Client: The target is a bacterial DUF305 domain-containing protein, possibly just one domain of it.

Target sequence: MANAKQIANAVAGSYGKDAGDGLLKLLAGHWGAVKALTDSAKSKSVAGEDKAMNDLGMNAGAIAKFLAGANPNWKESDLDSALLMHGGDHRKQVDLMMSRAPKGEQGAAWTEMQHHMDMIADALADGIAKQFPDKAN

Starting design, a minibinder of 71 residues: MTEEELEKLADEIAEELLAEAIKEIKEEAKKKGGDDDENYVIREVLRAALKINGIVIYLYLYYYLNYVDNN

The predicted pose of the binder on its target:
Amino acid sequence: MANAKQIANAVAGSYGKDAGDGLLKLLAGHWGAVKALTDSAKSKSVAGEDKAMNDLGMNAGAIAKFLAGANPNWKESDLDSALLMHGGDHRKQVDLMMSRAPKGEQGAAWTEMQHHMDMIADALADGIAKQFPDKAN
Amino acid sequence: MTEEELEKLADEIAEELLAEAIKEIKEEAKKKGGDDDENYVIREVLRAALKINGIVIYLYLYYYLNYVDNN
Repeated sequence: MANAKQIANAVAGSYGKDAGDGLLKLLAGHWGAVKALTDSAKSKSVAGEDKAMNDLGMNAGAIAKFLAGANPNWKESDLDSALLMHGGDHRKQVDLMMSRAPKGEQGAAWTEMQHHMDMIADALADGIAKQFPDKAN
Repeated sequence: MTEEELEKLADEIAEELLAEAIKEIKEEAKKKGGDDDENYVIREVLRAALKINGIVIYLYLYYYLNYVDNN
């Protein structure tokens, strides 16, 4: 999946190929759990959705631990909480789509999910900026 | 559509969005007097790729649940 590779390659730019490869495996796990969530929702399997959400949570913890080990400005508990919230946003979006909720309600869920994703993106990039400051001052 | 077709669409969109973001990031780096290999470009590409993740996941959820046939 191209987006997972994009994220991993950017991390490799600051932390090297081994860190990028390690993160790529974890991001592939994230996508795998999202796929399981959507498969379960489509088959109307509540047990499958619950399992997929548990897998998302375990994967989020692994990602948070991996990233926190690389940068002291990336707090493991903060990353874990943000990634769990992001996973919860996915389930809310899936549930609204399956119930055919009004477009405005689905749009609001998208906006909130993207806001949480922007916060994660900003936190990670800002932590890199602190560890690897710009050369031209 | 098939699941494979959706994955290809998501990959194409992710690639296009990041290419556009990289152009903008490199343009801004030149205004600051940096070069393309500076820490600024590297971290801003990460920020963009993470924001693109939200878009690509939403597209995947929407199309998969509405347009992909289960095999």

What does the site look like?

Consultant: It is mostly helical, and the binder's second helix lies along it. That helix runs from the target's Phe132 and Asp134, past Ile7, Met117 and Ala121, to Trp31, Val94, Met97 and Lys42. All structures and outcomes here come from computational prediction, assessed at the interface, and none is measured.

Client: True or false: A49F would boost the binder's predicted affinity for the target.

Consultant: False; predicted affinity falls sharply. The binder's Ala49, in the second helix, sits against the target's Gln6 and Ile7, and its backbone hydrogen-bonds to Asn3. Phenylalanine reaches Ala4 and Leu27 but loses that bond and the Gln6 contact. The binder's Ile42 and Leu46 also lose contacts with the same target helix, suggesting that the ring pushes the surfaces apart. We keep the starting design.

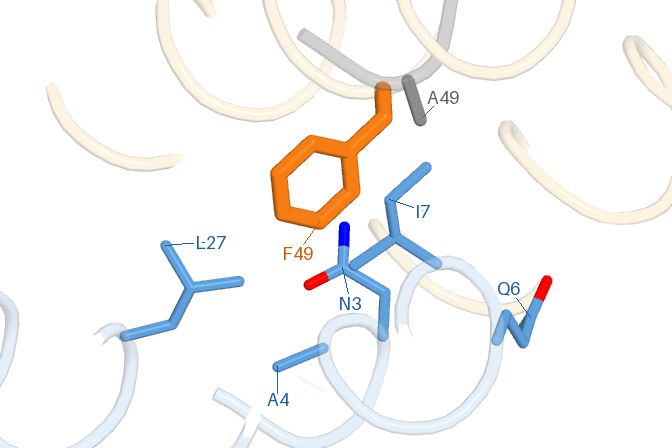
A49F is shown with the old side chain in gray, the new one in orange, and the target's Asn3, Ala4, Gln6, Ile7 and Leu27 in blue. The close-ups each come from a single predicted structure, whose polar contacts are dashed; the text counts only contacts that most of the models share.

Client: How would you describe the impact of I57T on binding?

Consultant: Positive, the predictions say. Threonine touches the target's Trp31 and His90, just as isoleucine does. Nearby, the binder's Val56 trades Trp31 for Asn3, and its Leu61 gains Thr38. A smaller, more polar side chain may settle more easily beside the histidine, though the contacts offer no clear explanation. I57T enters the working design.

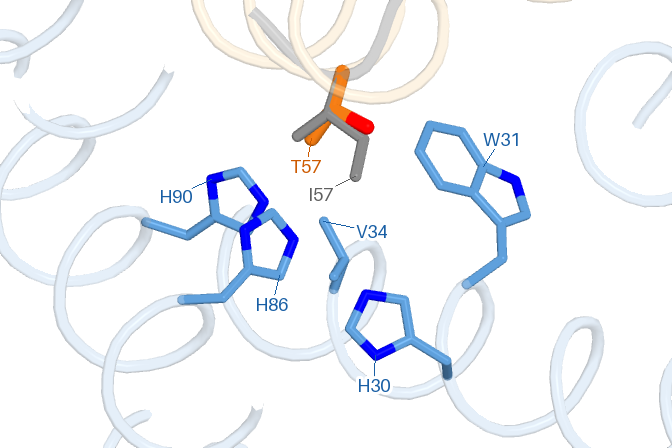
I57T is shown with the target's Trp31, Val34, His86 and His90.

Client: Should I expect A49P to leave binding intact, or change it?

Consultant: Expect a change, much for the worse. Proline retains alanine's local contacts, but the binder's Ile42 leaves the target's Gly13, and its Arg43 loses Ile128 and the salt bridge to Asp134. Proline lacks the amide hydrogen a helix needs, so it may distort the binding helix. Alanine stays.

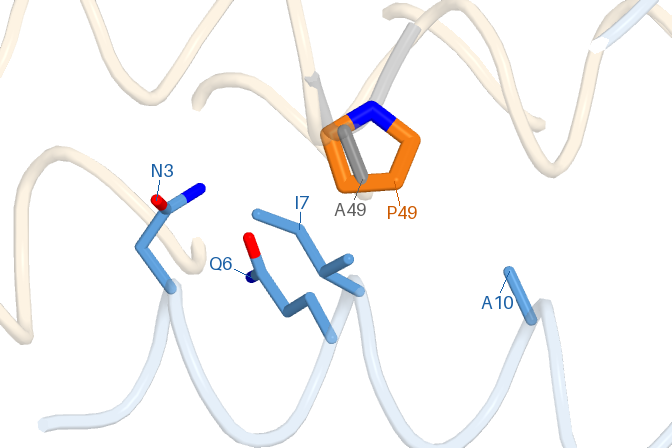
A49P is shown with the target's Asn3, Gln6, Ile7 and Ala10.

Client: Is the A49Y variant a weaker or stronger partner for the target?

Consultant: Far weaker, as modelled. Like phenylalanine, tyrosine reaches the target's Ala4 and Leu27 while giving up Gln6 and the backbone bond to Asn3. The binder's Ala14 also loses its hydrogen bond to Gln6. This spot seems too tight for an aromatic ring, and we drop the change.

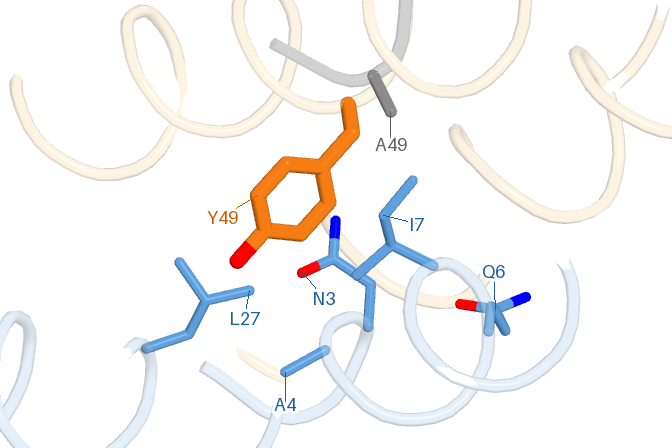
A49Y is shown with the target's Asn3, Ala4, Gln6, Ile7 and Leu27.

Client: Is Y64K predicted to strengthen or weaken binding?

Consultant: Neither; predicted binding stays about the same. Late in the second helix, the binder's Tyr64 rests on the target's Thr38, Asp39 and Lys42 and hydrogen-bonds to Asp39. Lysine forms a salt bridge with Asp39 and a hydrogen bond to Thr38, keeping the backbone bond to Lys42. One set of polar contacts apparently substitutes for another. The working design retains tyrosine.

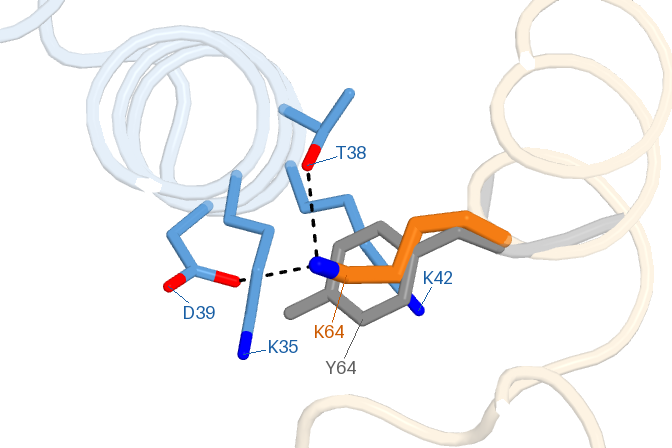
Y64K is shown with the target's Lys35, Thr38, Asp39 and Lys42.

Client: True or false: L50F would raise the computed affinity.

Consultant: False; computed affinity goes down. Midway along the helix, the binder's Leu50 fits among the target's Ile7, Met117, Ala121 and Leu124. Phenylalanine keeps these and adds Ile120, so lost contacts do not explain the result. Perhaps the rigid ring fits this hydrophobic hollow less comfortably. Leucine remains.

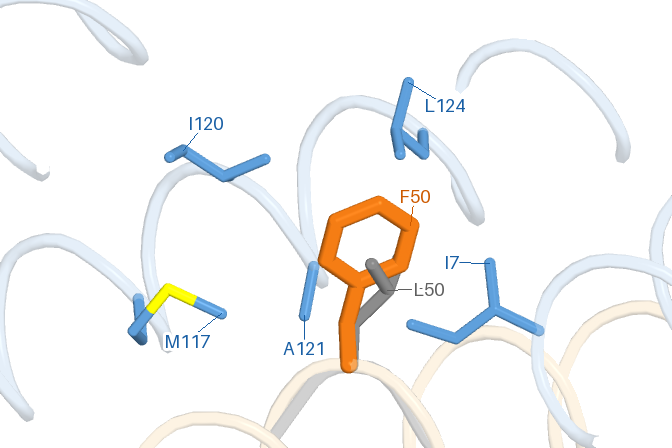
L50F is shown with the target's Ile7, Met117, Ile120, Ala121 and Leu124.

Client: What impact does N39D/Y40F/K51L/L61Y have?

Consultant: A strongly negative one, by prediction. In the working design, the binder's Asn39 hydrogen-bonds to the backbone of the target's Pro133, Tyr40 touches Asp134, Lys51 pairs with Asp122, and Leu61 lies against Thr38, Gln93, Val94 and Met97. The variant cannot be placed reliably on the target, so its contacts are unknown. No single change can be blamed, and none is kept.

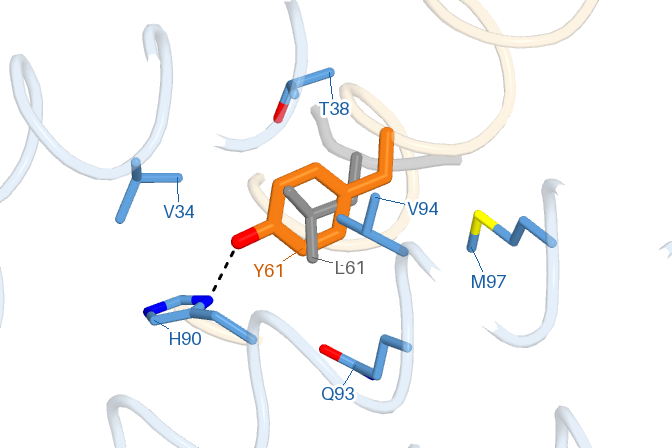
L61Y is shown with the target's Val34, Thr38, His90, Gln93, Val94 and Met97.

Client: Should I expect R43M/N53L/G54V/T57N to leave binding intact?

Consultant: No, expect it to become much weaker. Methionine at binder position 43 cannot make arginine's salt bridge to the target's Asp134, and Leu53 touches Asn3 without asparagine's hydrogen bond. Val54 presses on Met113 and Met117, which glycine only grazes, while Asn57 hydrogen-bonds to His90 but leaves Trp31. Lost polar bonds or crowding could be responsible. We discard the set.

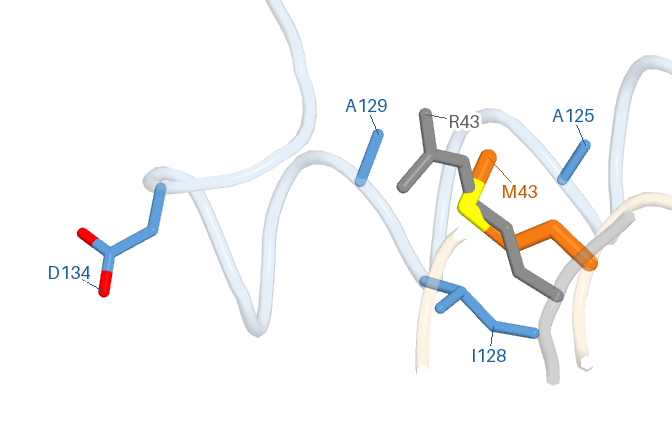
R43M is shown with the target's Ala125, Ile128, Ala129 and Asp134.

Client: Does L46M make a weaker or stronger partner?

Consultant: Neither, according to the model. The binder's Leu46 covers the target's Ile7, Ala10 and Val11. Methionine gives up Ile7 and extends to Leu124, Ala125 and Ile128. This nonpolar patch seems to accept either side chain, with no reward for the longer reach. We stay with leucine.

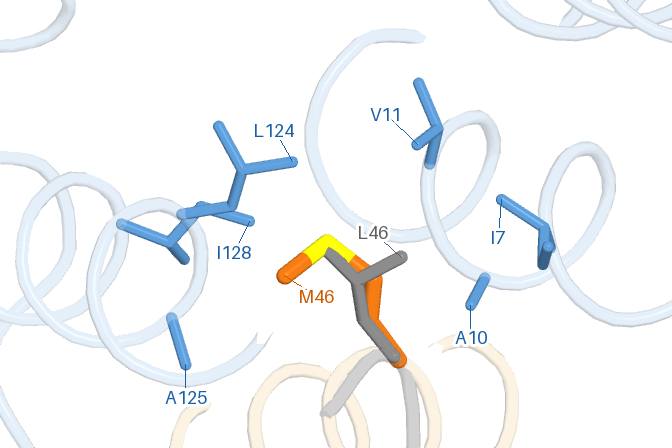
L46M is shown with the target's Ile7, Ala10, Val11, Leu124, Ala125 and Ile128.

Client: Is N70G predicted to strengthen or weaken binding?

Consultant: Neither; the prediction hardly moves. Position 70, in the binder's tail, only brushes the target's Lys42 with either residue, so the side chain probably contributes little. The working design is unchanged.

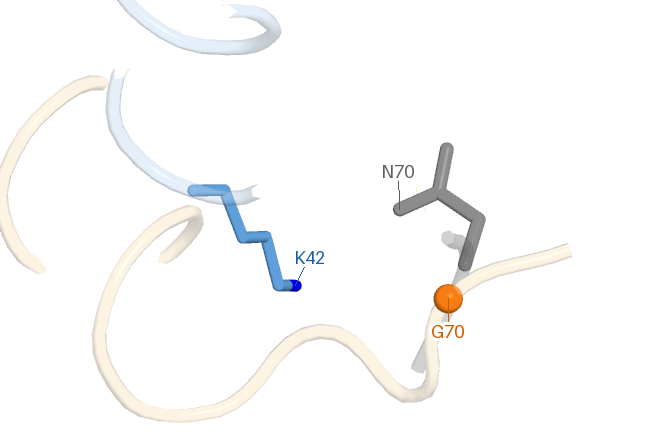
N70G is shown with the target's Lys42.

Client: True or false: D36N/L61M would boost predicted affinity.

Consultant: True, predicted affinity goes up. Binder position 36 lies in the loop between the helices and has no lasting target contact before or after, although the change removes a negative charge. Met61 keeps leucine's contacts with the target's Thr38, Gln93 and Val94 and exchanges Met97 for His90. Its flexible chain may follow that surface better, but the two effects cannot be separated. Both changes join the working design.

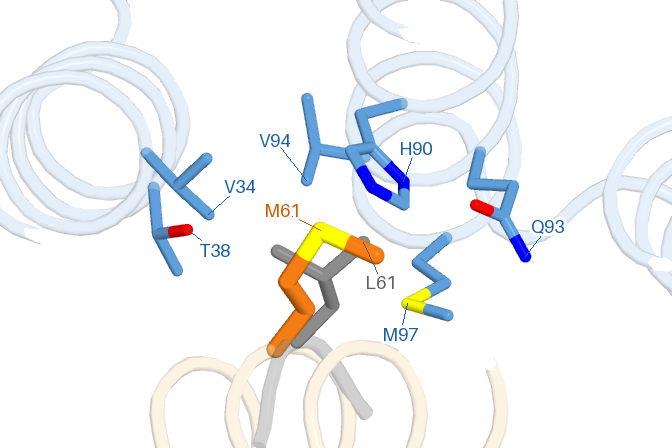
L61M is shown with the target's Val34, Thr38, His90, Gln93, Val94 and Met97.

Client: How would you describe the impact of D37P/N39E/K51L/M61F?

Consultant: Very negative, in the predictions. The binder's Pro37 loses aspartate's contacts with the target's Asp134 and Lys135, and Glu39 touches Ala136 instead of Phe132 and Pro133. Leu51 retains only a contact with Gln114, without lysine's salt bridge to Asp122. Phe61 adds Val34 and Met97. The proline may reshape the loop, or the ring may crowd its surroundings, but neither is tested alone. We carry none of these forward from this step.

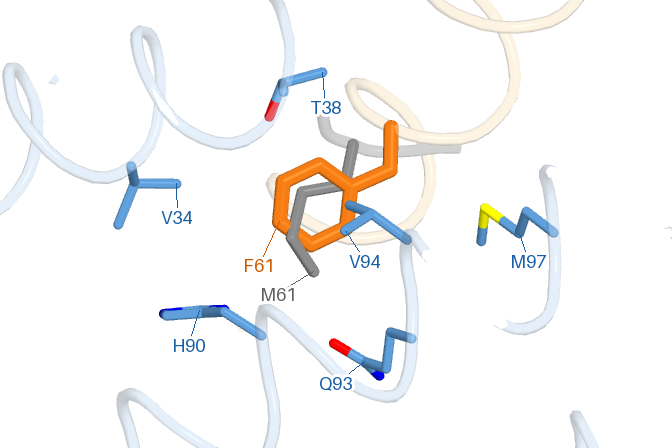
M61F is shown with the target's Val34, Thr38, His90, Gln93, Val94 and Met97.

Client: Should I expect A49S/K51R/N53L/L65Y to preserve binding, or change it?

Consultant: Expect a change for the worse. The binder's Ser49 keeps alanine's contacts, and Arg51 bridges to the target's Asp118 instead of Asp122. Leu53 gains Ile7, Trp31 and Met117 but loses the hydrogen bond to Asn3. Tyr65 picks up Ala41 while leaving Thr38 and Val94, so it may sit less snugly than leucine. The cause remains uncertain, and the working design stands.

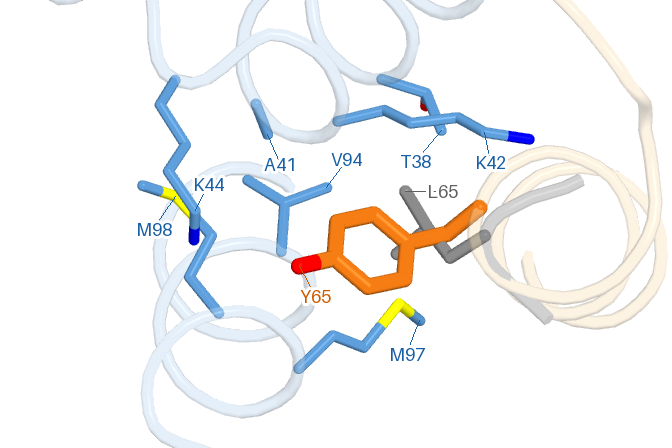
L65Y is shown with the target's Thr38, Ala41, Lys42, Val94, Met97 and Met98.

Client: Is R43M/R47V/Y58L/Y64N a weaker or stronger partner?

Consultant: Much weaker, as computed. Replacing the binder's arginines removes salt bridges to the target's Asp134, Asp122 and Asp126. Leu58 holds Trp110 but loses Met97, and Asn64 bonds to Lys42 while leaving Thr38 and Asp39. Both charge pairing and aromatic coverage shrink, which plausibly accounts for the decline. The set is dropped.

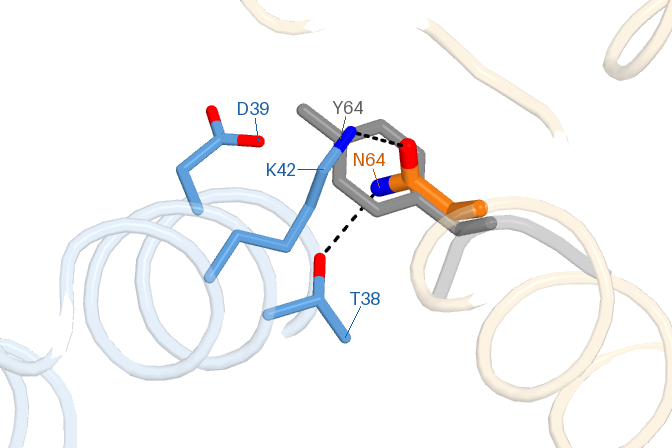
Y64N is shown with the target's Thr38, Asp39 and Lys42.

Client: Is K32R/N39E/I42K/K51L predicted to strengthen or weaken binding?

Consultant: Predicted to strengthen it. The binder's Arg32, in the first helix, preserves the salt bridge to the target's Asp134. Glu39 lies along Phe132, Pro133 and Asp134, without asparagine's hydrogen bond. The binder's new Lys42 adds a hydrogen bond to the backbone of the target's Gly13, which isoleucine's side chain cannot make. Leu51 gives up the Asp122 salt bridge but gains Met117 and keeps its backbone bond to Gln114.

No change can take sole credit. N39E and K51L also appear together in a much poorer variant, so their value may depend on the accompanying changes. The whole set enters the working design.

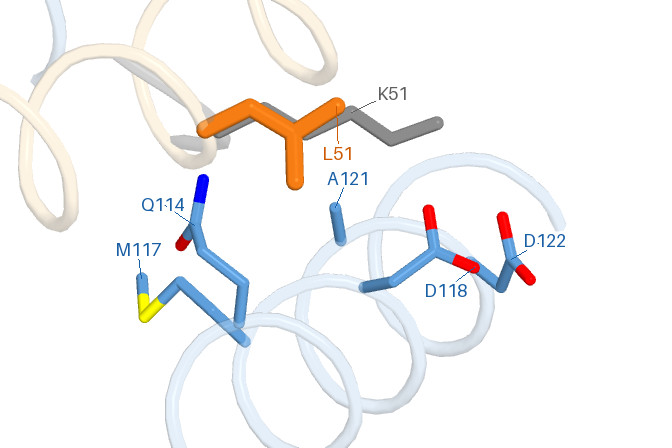
K51L is shown with the target's Gln114, Met117, Asp118, Ala121 and Asp122.

Client: True or false: D37W/A49V would improve predicted affinity.

Consultant: False; predicted affinity drops. The binder's Asp37 sits close to the target's Asp134, a like charge. Tryptophan removes that pairing but finds no stable contact, and the binder's Arg32 and Arg43 both lose their salt bridges to Asp134. Val49 keeps alanine's contacts, though its branched side chain is bulkier and less suited to a helix. Either change could be at fault, and neither is kept.

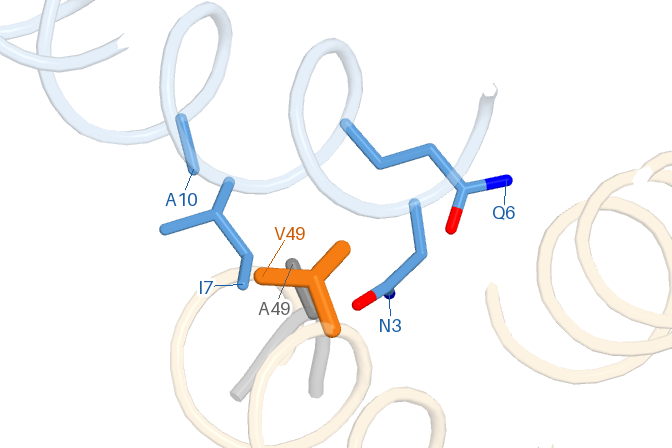
A49V is shown with the target's Asn3, Gln6, Ile7 and Ala10.

Client: Which design comes out best overall?

Consultant: The one carrying K32R/D36N/N39E/I42K/K51L/I57T/L61M. It is predicted to bind far better than the start, with a confidently modelled interface.

Final design: MTEEELEKLADEIAEELLAEAIKEIKEEAKKRGGDNDEEYVKREVLRAALLINGIVTYLYMYYYLNYVDNN

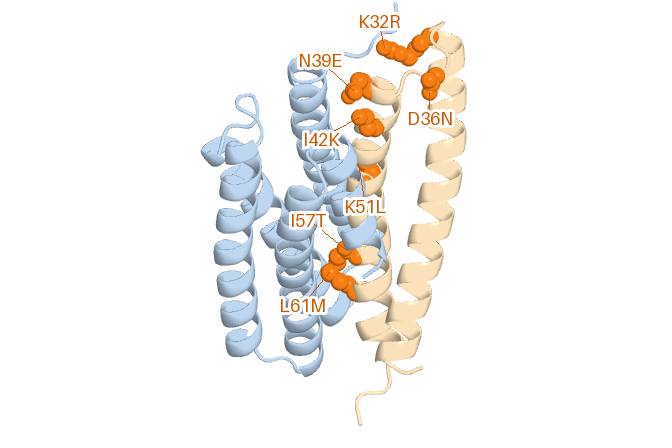
The whole final complex is shown with the target in pale blue, the binder in pale orange, and side chains that differ from the start as orange spheres.

Client: So what does this target want from a binder?

Consultant: The predictions favor an unbroken helix with closely fitted side chains. At its center, they favor alanine at binder position 49 against the target's Gln6 and Ile7, leucine at 50 beside Met117 and Leu124, and leucine or methionine at 46. Farther along, threonine suits 57 beside His90, while the best design covers the surface around Val94, Met97 and Trp110 with Tyr58, Met61 and Leu65. Position 64 accepts tyrosine or lysine facing Asp39.

The favored design also has arginines at 32, 43 and 47 facing the target's Asp134 and Asp122, lysine at 42 bonding to Gly13, and Asn53 bonding to Asn3, though support for these comes from combined changes. The predictions argue most clearly against aromatic rings or proline at 49 and phenylalanine at 50. More tentatively, they discourage rings at 61 and the loss of Arg43 or Asn53.